Designing an antibody against ApaG

The target is ApaG from Flavobacteriales, annotated as a Co2+/Mg2+ efflux protein. The sequence used may represent one domain of it.

Target sequence: MVTRITSGIKISVETQYKGRFVSSDGPLWVFHYHVTITNQGDRAVKLLRRQWNIWDSGAAPTEVEGDGVIGLQPEMSPGESHSYQSGCHLRSGIGYMRGAYRMRDLVTGNFFEVAIPLFQLIAPQRMN

The site consists mostly of strands, together with a loop containing target I70, G71 and L72. It mixes hydrophobic side chains with histidines and charged residues such as target R50 and E80. The binder is an antibody Fv with a heavy and a light variable domain, and numbering runs sequentially along each chain.

Starting design: VH: QVQLQQPGSELVRPGASVKLSCKASGYSLFELTVHWVKQRPGQGLEWIGNIILVDGETNYNEKFKRKATLTVDTSSNTAYMELSSLTSEDSAVYFCTVTELYYWGQGTSVTVSS VL: DVVMTQTPLSLPVSLGDQASISCRSSQSLVKKNEKASLHWYLQKPGQSPKLLIYKASNRQSGVPDRFSGSGSGTDFTLKISRVEAEDLGVYFCSQSLKSPYTFGGGTKLEIK

This is the structural model for those sequences.
């Protein structure tokens, strides 16, 4: 589990290797990741957009960007958390993800970014 | 926003099988869990099961384990549900929906007619 | 399975009235430090359900602020402060905490 705090917003990420799967384009290494977002600040916030950078030792880097997380733009009052799970597959057993969320302070109306800590995606067999 | 495309209707005979499609777009690969939900006319909603597009992992409502088979084609970002041994009780609208049932396709109306 | 009980089954109103719909779960839907995994939908005739409220009280993008959700544990409420004609239809709740996911039986909001 990796954790980072930006502007009072704590991001924690846990990963799970799910296995290697065969696709029409060759093998894919599948990972699930579980993100927990905790508002440790004193003002309500809303998650607006996500941006991911994905590095894969067996492919070109990928950028993913869009509104919300898993189709939602959650609001979090002080002390509240929001968690979700998603997946990633690599063309190799080795890579990492990192990124940012774009947030809105619901009291001031200001936008700010919250960093997503870098987390590794390494299949157990590839660690040897 | 995620978009889910389903065919509008299917007319099938009793005892046959049908394979319904749900094509997802507007989201990057590996972020979706697709659920299937049944609605008969004048009745409530029933969760059939789900499939995670990135790895094909499935979970079924026990009520539907012998009726429905969920699959995915990750290259086309399309989920499928096959309904077997069709009876008149299988005549319904079948929705696909994603994540924790947040976005819904328009549904496929399946009519089982002798 | 978690049983979801909605009341009322039918809710006749006049335009401009406040409406209130109840959903009760047979098991607690509480998650530590998170809002409950309870969601509200509107289904108009011939259409798919559309998400109104997710995780008890979060209003989905594009949903008017006359819709609000509240509650925790086993008791949840959807309120409409001033009913408009576009609000007519069948409202459902759902839970997504425990498999199988389950739905309330629906509440038909209709004109007196």
């Amino acid at each position: 589990m990796v954790t980072r705090i930006t502007s009072g917003i704590k991001i924690s990420v846990e990963t799970q290797y799910k296995g290697r799967f065969v696709s029409s384009d060759g093998p894919l290494w599948v990972f699930h990741y579980h993100v927990t977002i905790t508002n440790q600040g004193d003002r309500a916030v809303k998650l607006l957009r996500r941006q991911w950078n994905i590095w894969d030792s067996g492919a070109a880097p990928t950028e993913v960007e869009g509104d919300g997380v898993i189709g939602l733009q959650p609001e979090m009052s002080p002390g509240e958390s929001h968690s979700y799970q998603s997946g990633c597959h690599l063309r190799s057993g080795i890579g990492y993800m990192r990124g940012a969320y774009r947030m809105r302070d619901l009291v001031t109306g200001n936008f700010f970014e919250v960093a997503i800590p870098l987390f590794q995606l390494i299949a157990p067999q590839r660690m040897n | 926003q995620v978009q889910l495309q389903q065919p509008g209707s299917e007319l099938v005979r009793p005892g046959a099988s049908v394979k319904l499609s749900c094509k997802a777009s507007g989201y990057s690969l590996f972020e979706l869990t697709v659920h299937w939900v049944k609605q008969r006319p004048g009745q409530g909603l029933e969760w059939i099961g789900n499939i995670i597009l990135v790895d094909g992992e499935t979970n079924y409502n026990e009520k539907f384990k012998r009726k429905a088979t969920l699959t995915v084609d990750t290259s086309s970002n399309t989920a499928y549900m096959e309904l077997s041994s069709l009876t008149s009780e299988d005549s319904a609208v079948y929705f696909c929906t994603v994540t924790e049932l947040y976005y819904w396709g328009q549904g496929t109306s399946v009519t089982v007619s002798s | 399975d978690v049983v979801m009980t909605q009341t009322p089954l039918s809710l006749p109103v006049s335009l401009g009235d406040q409406a209130s719909i109840s959903c009760r779960s047979s098991q607690s839907l509480v998650k530590k430090n998170e809002k409950a995994s309870l969601h509200w939908y509107l289904q108009k005739p011939g259409q798919s359900p559309k998400l109104l409220i997710y995780k008890a009280s979060n209003r989905q993008s594009g949903v008017p602020d006359r819709f609000s959700g509240s509650g925790s544990g086993t008791d949840f409420t959807l309120k409409i402060s001033r009913v408009e004609a576009e609000d007519l239809g069948v409202y459902f709740c759902s839970q997504s905490l425990k498999s199988p996911y389950t739905f309330g039986g629906g509440t038909k909001l209709e004109i007196k």

All structures and binding outcomes here are computed, and none has been measured. Each design is compared with its parent, the best design up to that point.

1. Heavy D55, in CDR-H2, rests against target F21. True or false: relative to the parent, would heavy D55S favor binding? Prediction: False; binding is expected to stay about the same. The serine touches target H32 and hydrogen bonds to it, while light Y54 loses contact with target P74. Trading one contact for another seems to bring no net gain, and the starting design remains the parent.

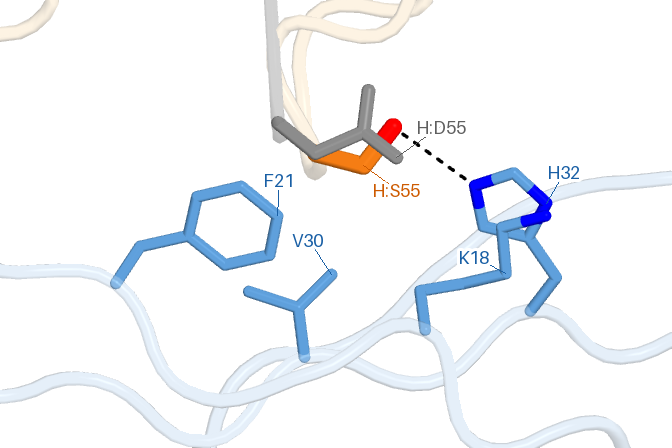
Heavy D55S near target F21 and H32, with the old side chain in gray, the new one in orange and target residues in blue. Dashes in these pictures mark polar contacts in a single prediction; the description keeps to bonds found in a majority of the models.

2. Light Y54, a framework residue, lies against target L72 and P74 and hydrogen bonds to the backbone of Q73. What does light Y54Q do to affinity? Prediction: It lowers the modelled affinity. The design cannot be placed reliably on the target and is dropped. Glutamine can still hydrogen bond, but it probably cannot replace a broad ring against leucine and proline.

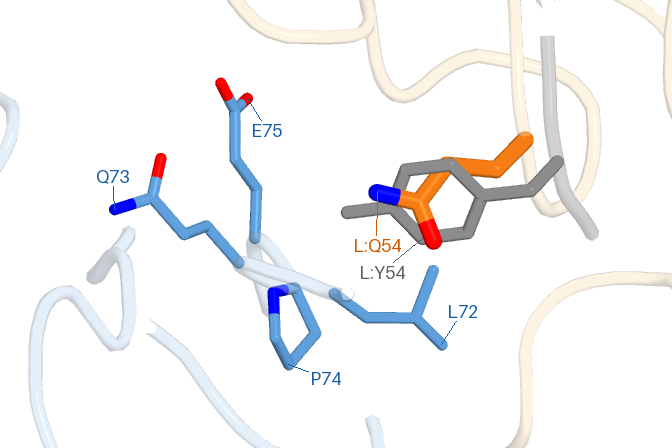
Light Y54Q beside target L72, Q73 and P74.

3. Heavy Y27, in CDR-H1, touches target R50, I70 and G71, with hydrogen bonds to R50 and the G71 backbone. Heavy E57, in CDR-H2, forms a salt bridge with target K18. Do heavy Y27S and E57Y together favor or disfavor binding? Prediction: They disfavor it. No dependable pose emerges, and the parent stays. Serine lacks the tyrosine's reach, and tyrosine lacks the glutamate's charge, so either change could be responsible.

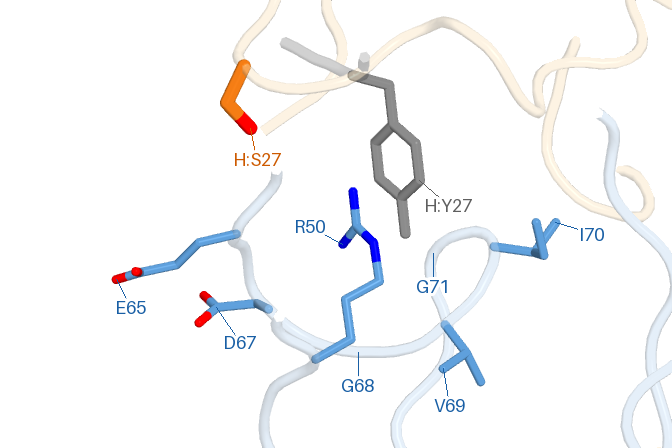
Heavy Y27S, laid onto the parent's pose, near target R50, I70 and G71.

4. Heavy Y27 bridges target R50 and the loop at I70 and G71, while light K35, in CDR-L1, makes a salt bridge with target E80. How do heavy Y27H and light K35N affect complex formation? Prediction: Complex formation is disfavored. The pose is again uncertain, and neither change is kept. Histidine retains a ring but is shorter than tyrosine, and asparagine cannot form a salt bridge. Their separate effects are unknown.

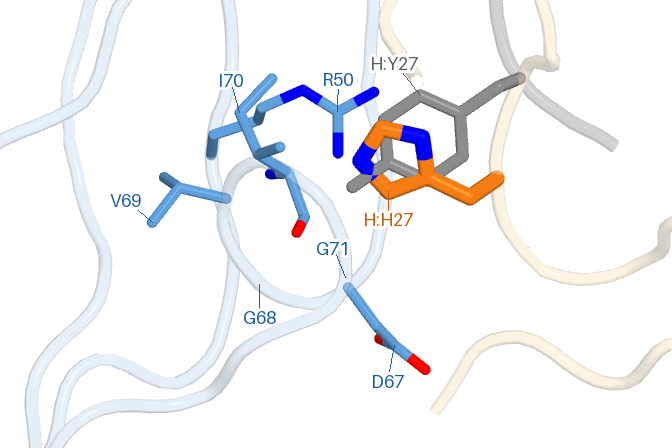
Heavy Y27H near target R50, I70 and G71.

5. In CDR-H2, heavy V54 contacts target V30 and heavy D55 contacts target F21. Are heavy V54I and D55M likely to make the binder stickier? Prediction: Yes, likely much stickier. The pose shifts. Heavy I54 sits against target G87, and its backbone hydrogen bonds to H89. Heavy M55 lies across target H32, Q85 and S86, with its backbone bonded to H32. Heavy E57 exchanges its salt bridge with target K18 for contact with H32, and light K55 gains a hydrogen bond to target H82. Heavy Y103 no longer rests on target G71, and light Y54 loses its bond to Q73. The larger nonpolar side chains may seat the loop better on the strands, though neither can take the credit alone. This design becomes the parent.

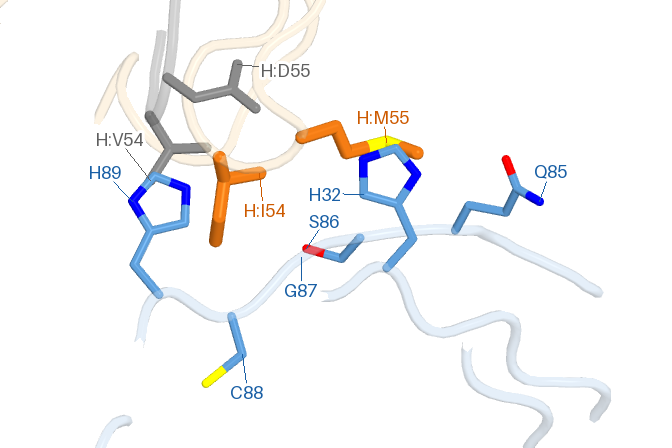
Heavy V54I and D55M near target H32, Q85, S86, G87 and H89, with the old binder laid onto the new pose.

6. Heavy T99, in CDR-H3, touches target I70 and hydrogen bonds to its backbone. Light Y54 now contacts target L72. True or false: would heavy T99I with light Y54F favor binding? Prediction: False; the pair is expected to disfavor it strongly. The model finds no trustworthy pose, and the parent stays. Both changes remove a hydroxyl. The threonine's is the more suspect because that residue makes a hydrogen bond, but this design does not separate them.

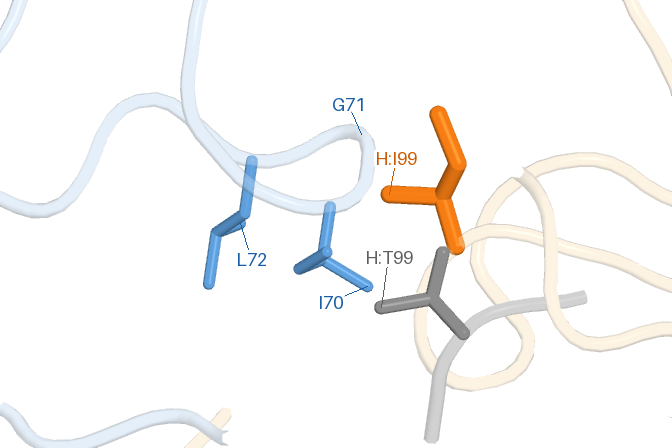
Heavy T99I, laid onto the parent's pose, beside target I70, G71 and L72.

7. Heavy L32, in CDR-H1, leans on target I70. What does heavy L32W do to affinity? Prediction: It lowers the computed affinity. The tryptophan contacts target G71 instead, and heavy T99 loses its hydrogen bond to the I70 backbone. The bulky ring probably disturbs the fit around this loop, and leucine stays.

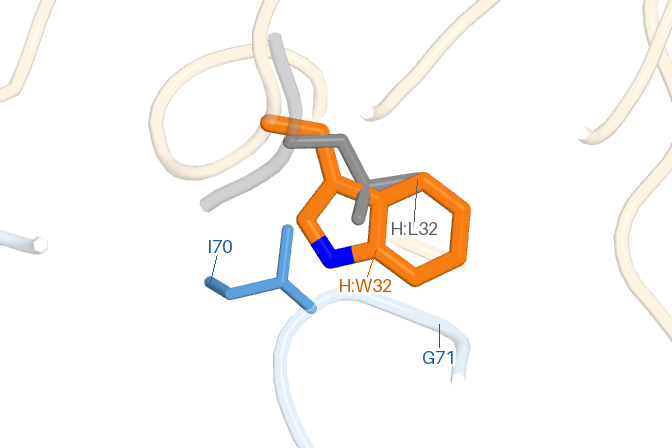
Heavy L32W beside target I70 and G71.

8. Light N58, in CDR-L2, bonded to the backbone of target E75 in the starting design but has no consistent partner in the parent. Does light N58S favor or disfavor binding? Prediction: It does neither. Serine also finds no lasting contact, and the bond from light K55 to target H82 disappears with little apparent cost. The position seems peripheral in this pose, and the change is not kept.

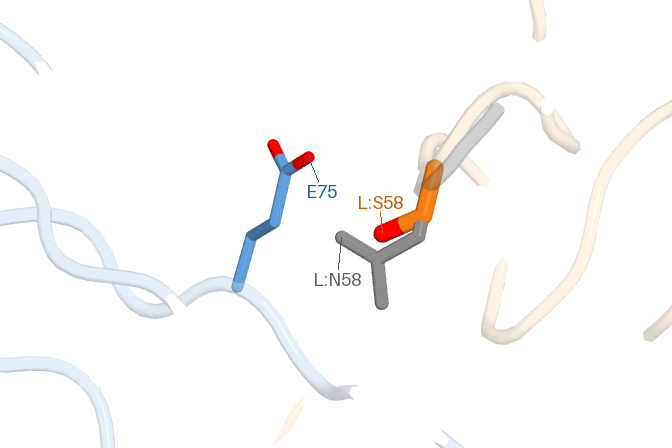
Light N58S near target E75.

9. Heavy L53, in CDR-H2, only grazes target H89. How does heavy L53F affect complex formation? Prediction: Complex formation is essentially unaffected. Phenylalanine engages H89 just as lightly, so its extra surface seems to go unused. The hydrogen bonds from heavy T99 to target I70 and from light K55 to target H82 are lost without a clear penalty. The parent stays.

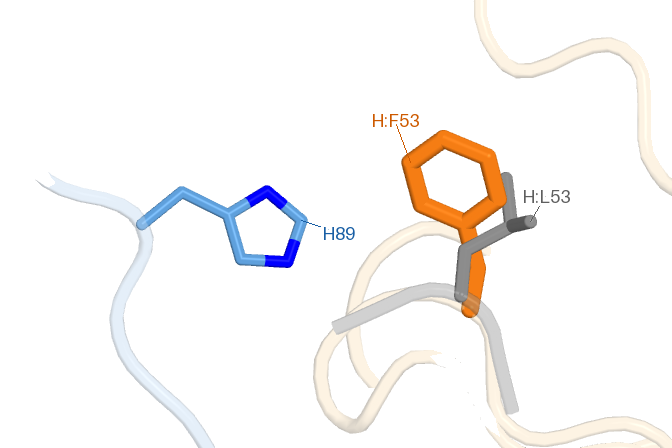
Heavy L53F near target H89.

10. Heavy T99 sits against target I70 and bonds to its backbone. Is heavy T99E alone likely to make the binder stickier? Prediction: No, likely far less sticky. The complex has no reliable pose, and threonine stays. Design 9 loses this hydrogen bond at little cost, so the bond alone is an unlikely explanation. More probably, a longer, charged side chain fits poorly against the hydrophobic loop. A preference for a small residue would also fit design 6.

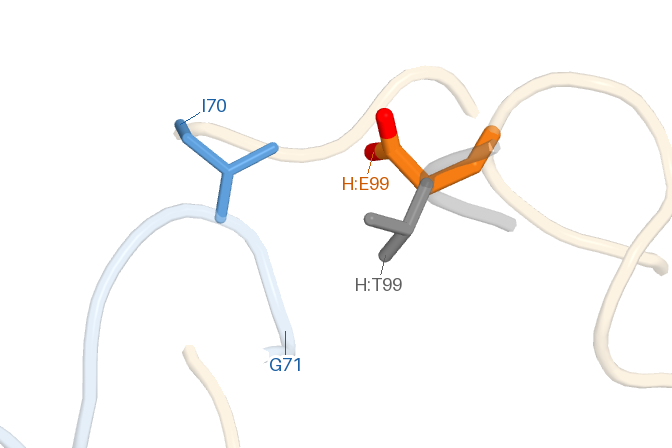
Heavy T99E beside target I70 and G71.

11. Heavy L53 makes only glancing contact with target H89. True or false: would heavy L53I favor binding? Prediction: False; binding is expected to be about the same. The isoleucine's backbone hydrogen bonds to H89 and heavy Y27 gains contact with target I70, while light K55 loses its bond to target H82. Leucine, phenylalanine and isoleucine appear roughly interchangeable here, and the parent keeps leucine.

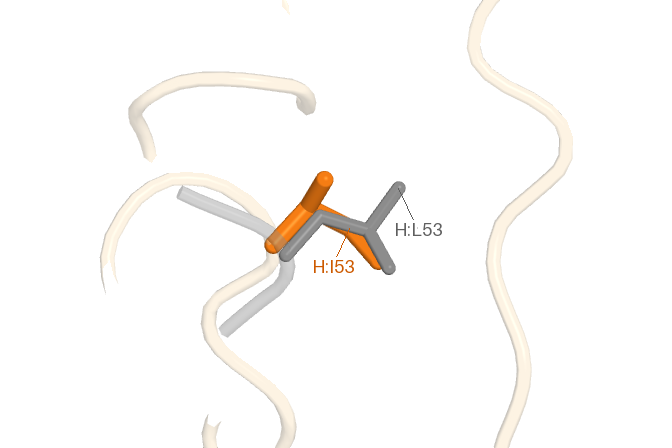
Heavy L53I, with no target residue close enough to be drawn.

12. Heavy M55 covers target H32, Q85 and S86, and its backbone bonds to H32. What does heavy M55L do to affinity? Prediction: It leaves the modelled affinity about unchanged. Leucine reproduces these contacts, although heavy E57 parts from target H32 and light K55 loses its bond to target H82. A nonpolar side chain of similar size seems sufficient, with no special need for sulfur. Methionine stays.

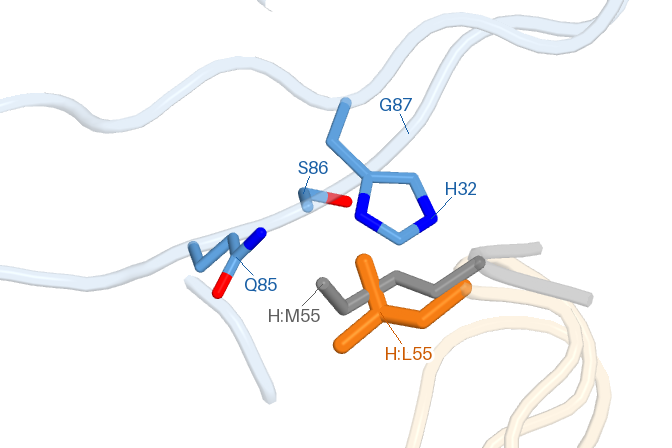
Heavy M55L against target H32, Q85 and S86.

13. Heavy I54 rests against target G87, with its backbone bonded to H89. Does heavy I54R favor or disfavor binding? Prediction: It favors binding. Arginine keeps both interactions and adds a hydrogen bond to the G87 backbone. Heavy Y27 gains a bond to the backbone of target D67, and the heavy L53 backbone gains one to target H89, while light K55 loses its bond to target H82. Glycine leaves the strand accessible, which probably suits a long side chain with a hydrogen-donating tip. This design becomes the parent.

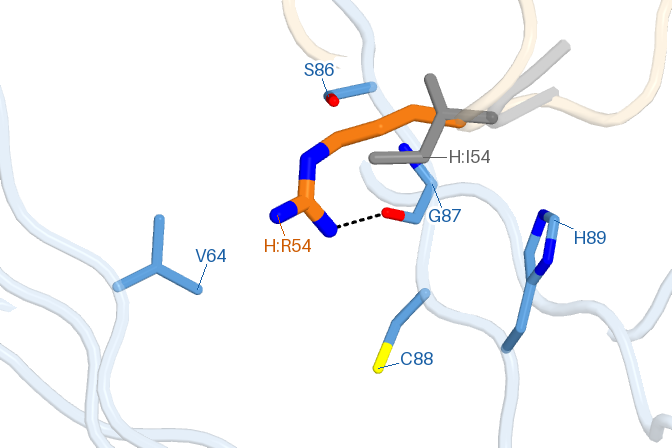
Heavy I54R near target S86, G87, C88 and H89.

14. Heavy E57 lies against target H32. How does heavy E57Y, this time alone, affect complex formation? Prediction: Complex formation is strongly disfavored. Tyrosine still touches H32, and the heavy L53 backbone loses its bond to target H89. These contacts do not explain so large a drop, though the lost negative charge or added bulk may matter. Glutamate stays.

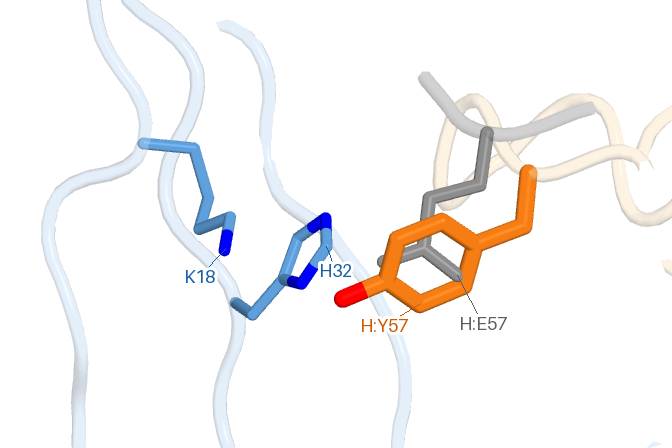
Heavy E57Y near target K18 and H32.

15. Heavy G56, in CDR-H2, just brushes target H89. Is heavy G56L likely to make the binder stickier? Prediction: Yes, likely stickier. Leucine reaches target F21 and V30, the hydrophobic pair that heavy D55 and V54 touched in the starting design. Covering this patch with a nonpolar side chain plausibly accounts for the gain, and this design becomes the parent.

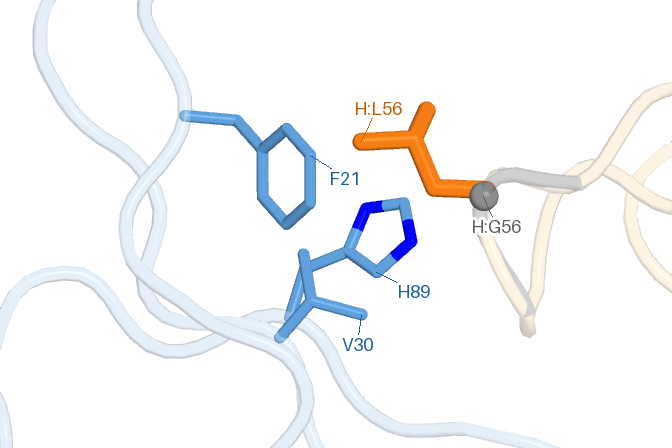
Heavy G56L near target F21, V30 and H89.

16. Heavy L56 nestles against target F21 and V30. True or false: would heavy L56K favor binding? Prediction: False; it is expected to disfavor binding sharply. No convincing pose is found, and leucine stays. Lysine has the length to reach the patch, but it probably brings a charge into nonpolar surroundings that cannot compensate for it.

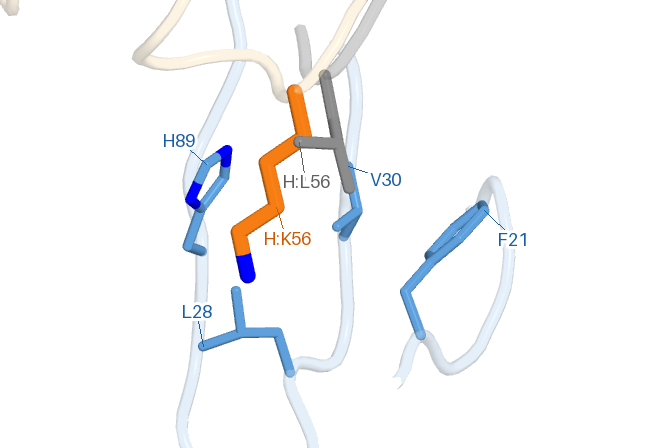
Heavy L56K, laid onto the parent's pose, near target F21, L28 and V30.

17. In CDR-L1, light E34 lies along target S81, H82 and S83, hydrogen bonding to both the side chain and the backbone of S83. Light K35 touches target E80. What do light E34S and K35N do to affinity? Prediction: They greatly lower the computed affinity. The serine scarcely reaches S81, the asparagine scarcely reaches E80, and light K31 loses its hydrogen bond to target S83. The shorter side chains apparently loosen the hold on this strand, though the blame cannot be divided between them. The parent stays.

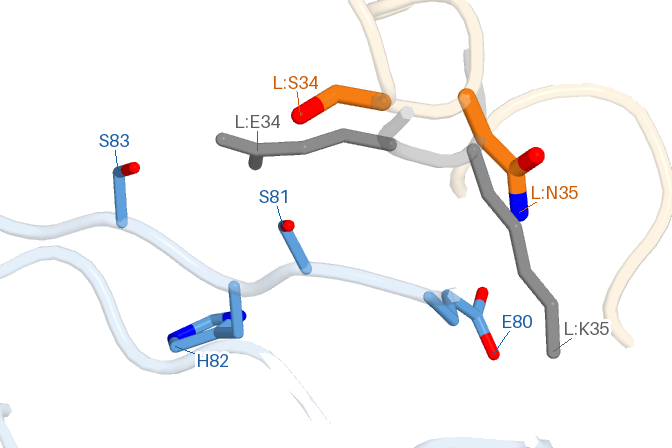
Light E34S and K35N along target E80, S81, H82 and S83.

The best design overall is design 15, which carries heavy V54R, D55M and G56L with an unchanged light chain. It is predicted to bind far better than the starting design, and its interface is modelled with confidence.

Final design: VH: QVQLQQPGSELVRPGASVKLSCKASGYSLFELTVHWVKQRPGQGLEWIGNIILRMLETNYNEKFKRKATLTVDTSSNTAYMELSSLTSEDSAVYFCTVTELYYWGQGTSVTVSS VL: DVVMTQTPLSLPVSLGDQASISCRSSQSLVKKNEKASLHWYLQKPGQSPKLLIYKASNRQSGVPDRFSGSGSGTDFTLKISRVEAEDLGVYFCSQSLKSPYTFGGGTKLEIK

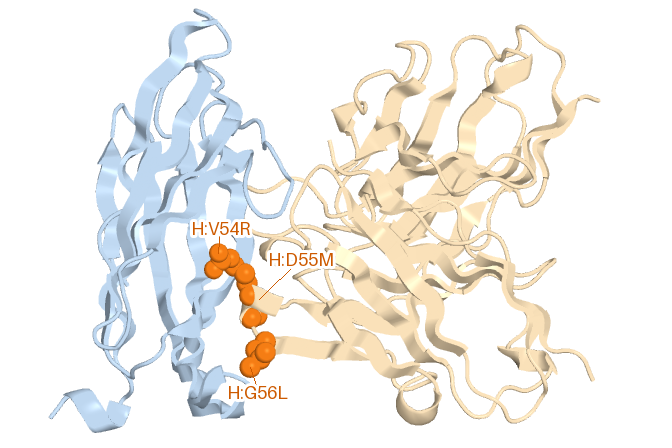
The final complex, with the target in pale blue, the binder in pale orange and side chains that differ from the start as orange spheres.

The predictions favor a CDR-H2 that lies closely along the target's strands. They prefer arginine at heavy 54 to bond with the target G87 backbone, methionine or leucine at heavy 55 over target H32, Q85 and S86, and leucine at heavy 56 to cover target F21 and V30. Glutamate suits heavy 57, while heavy 53 accepts several hydrophobic residues.

Around target R50 and the loop from I70 to L72, the predictions favor keeping small, neutral heavy T99 and moderately sized heavy L32. Heavy Y27 also looks worth keeping, although it is only tested in paired changes, and heavy E31 supplies a salt bridge to target R50. On the light chain, the long, charged E34 and K35 are favored as a pair along target E80 to S83, and Y54 is preferred to glutamine in the starting pose. The changes to avoid, by these predictions, are lysine at heavy 56, glutamate at heavy 99, large rings at heavy 32 or 57, and shortening light 34 and 35 together.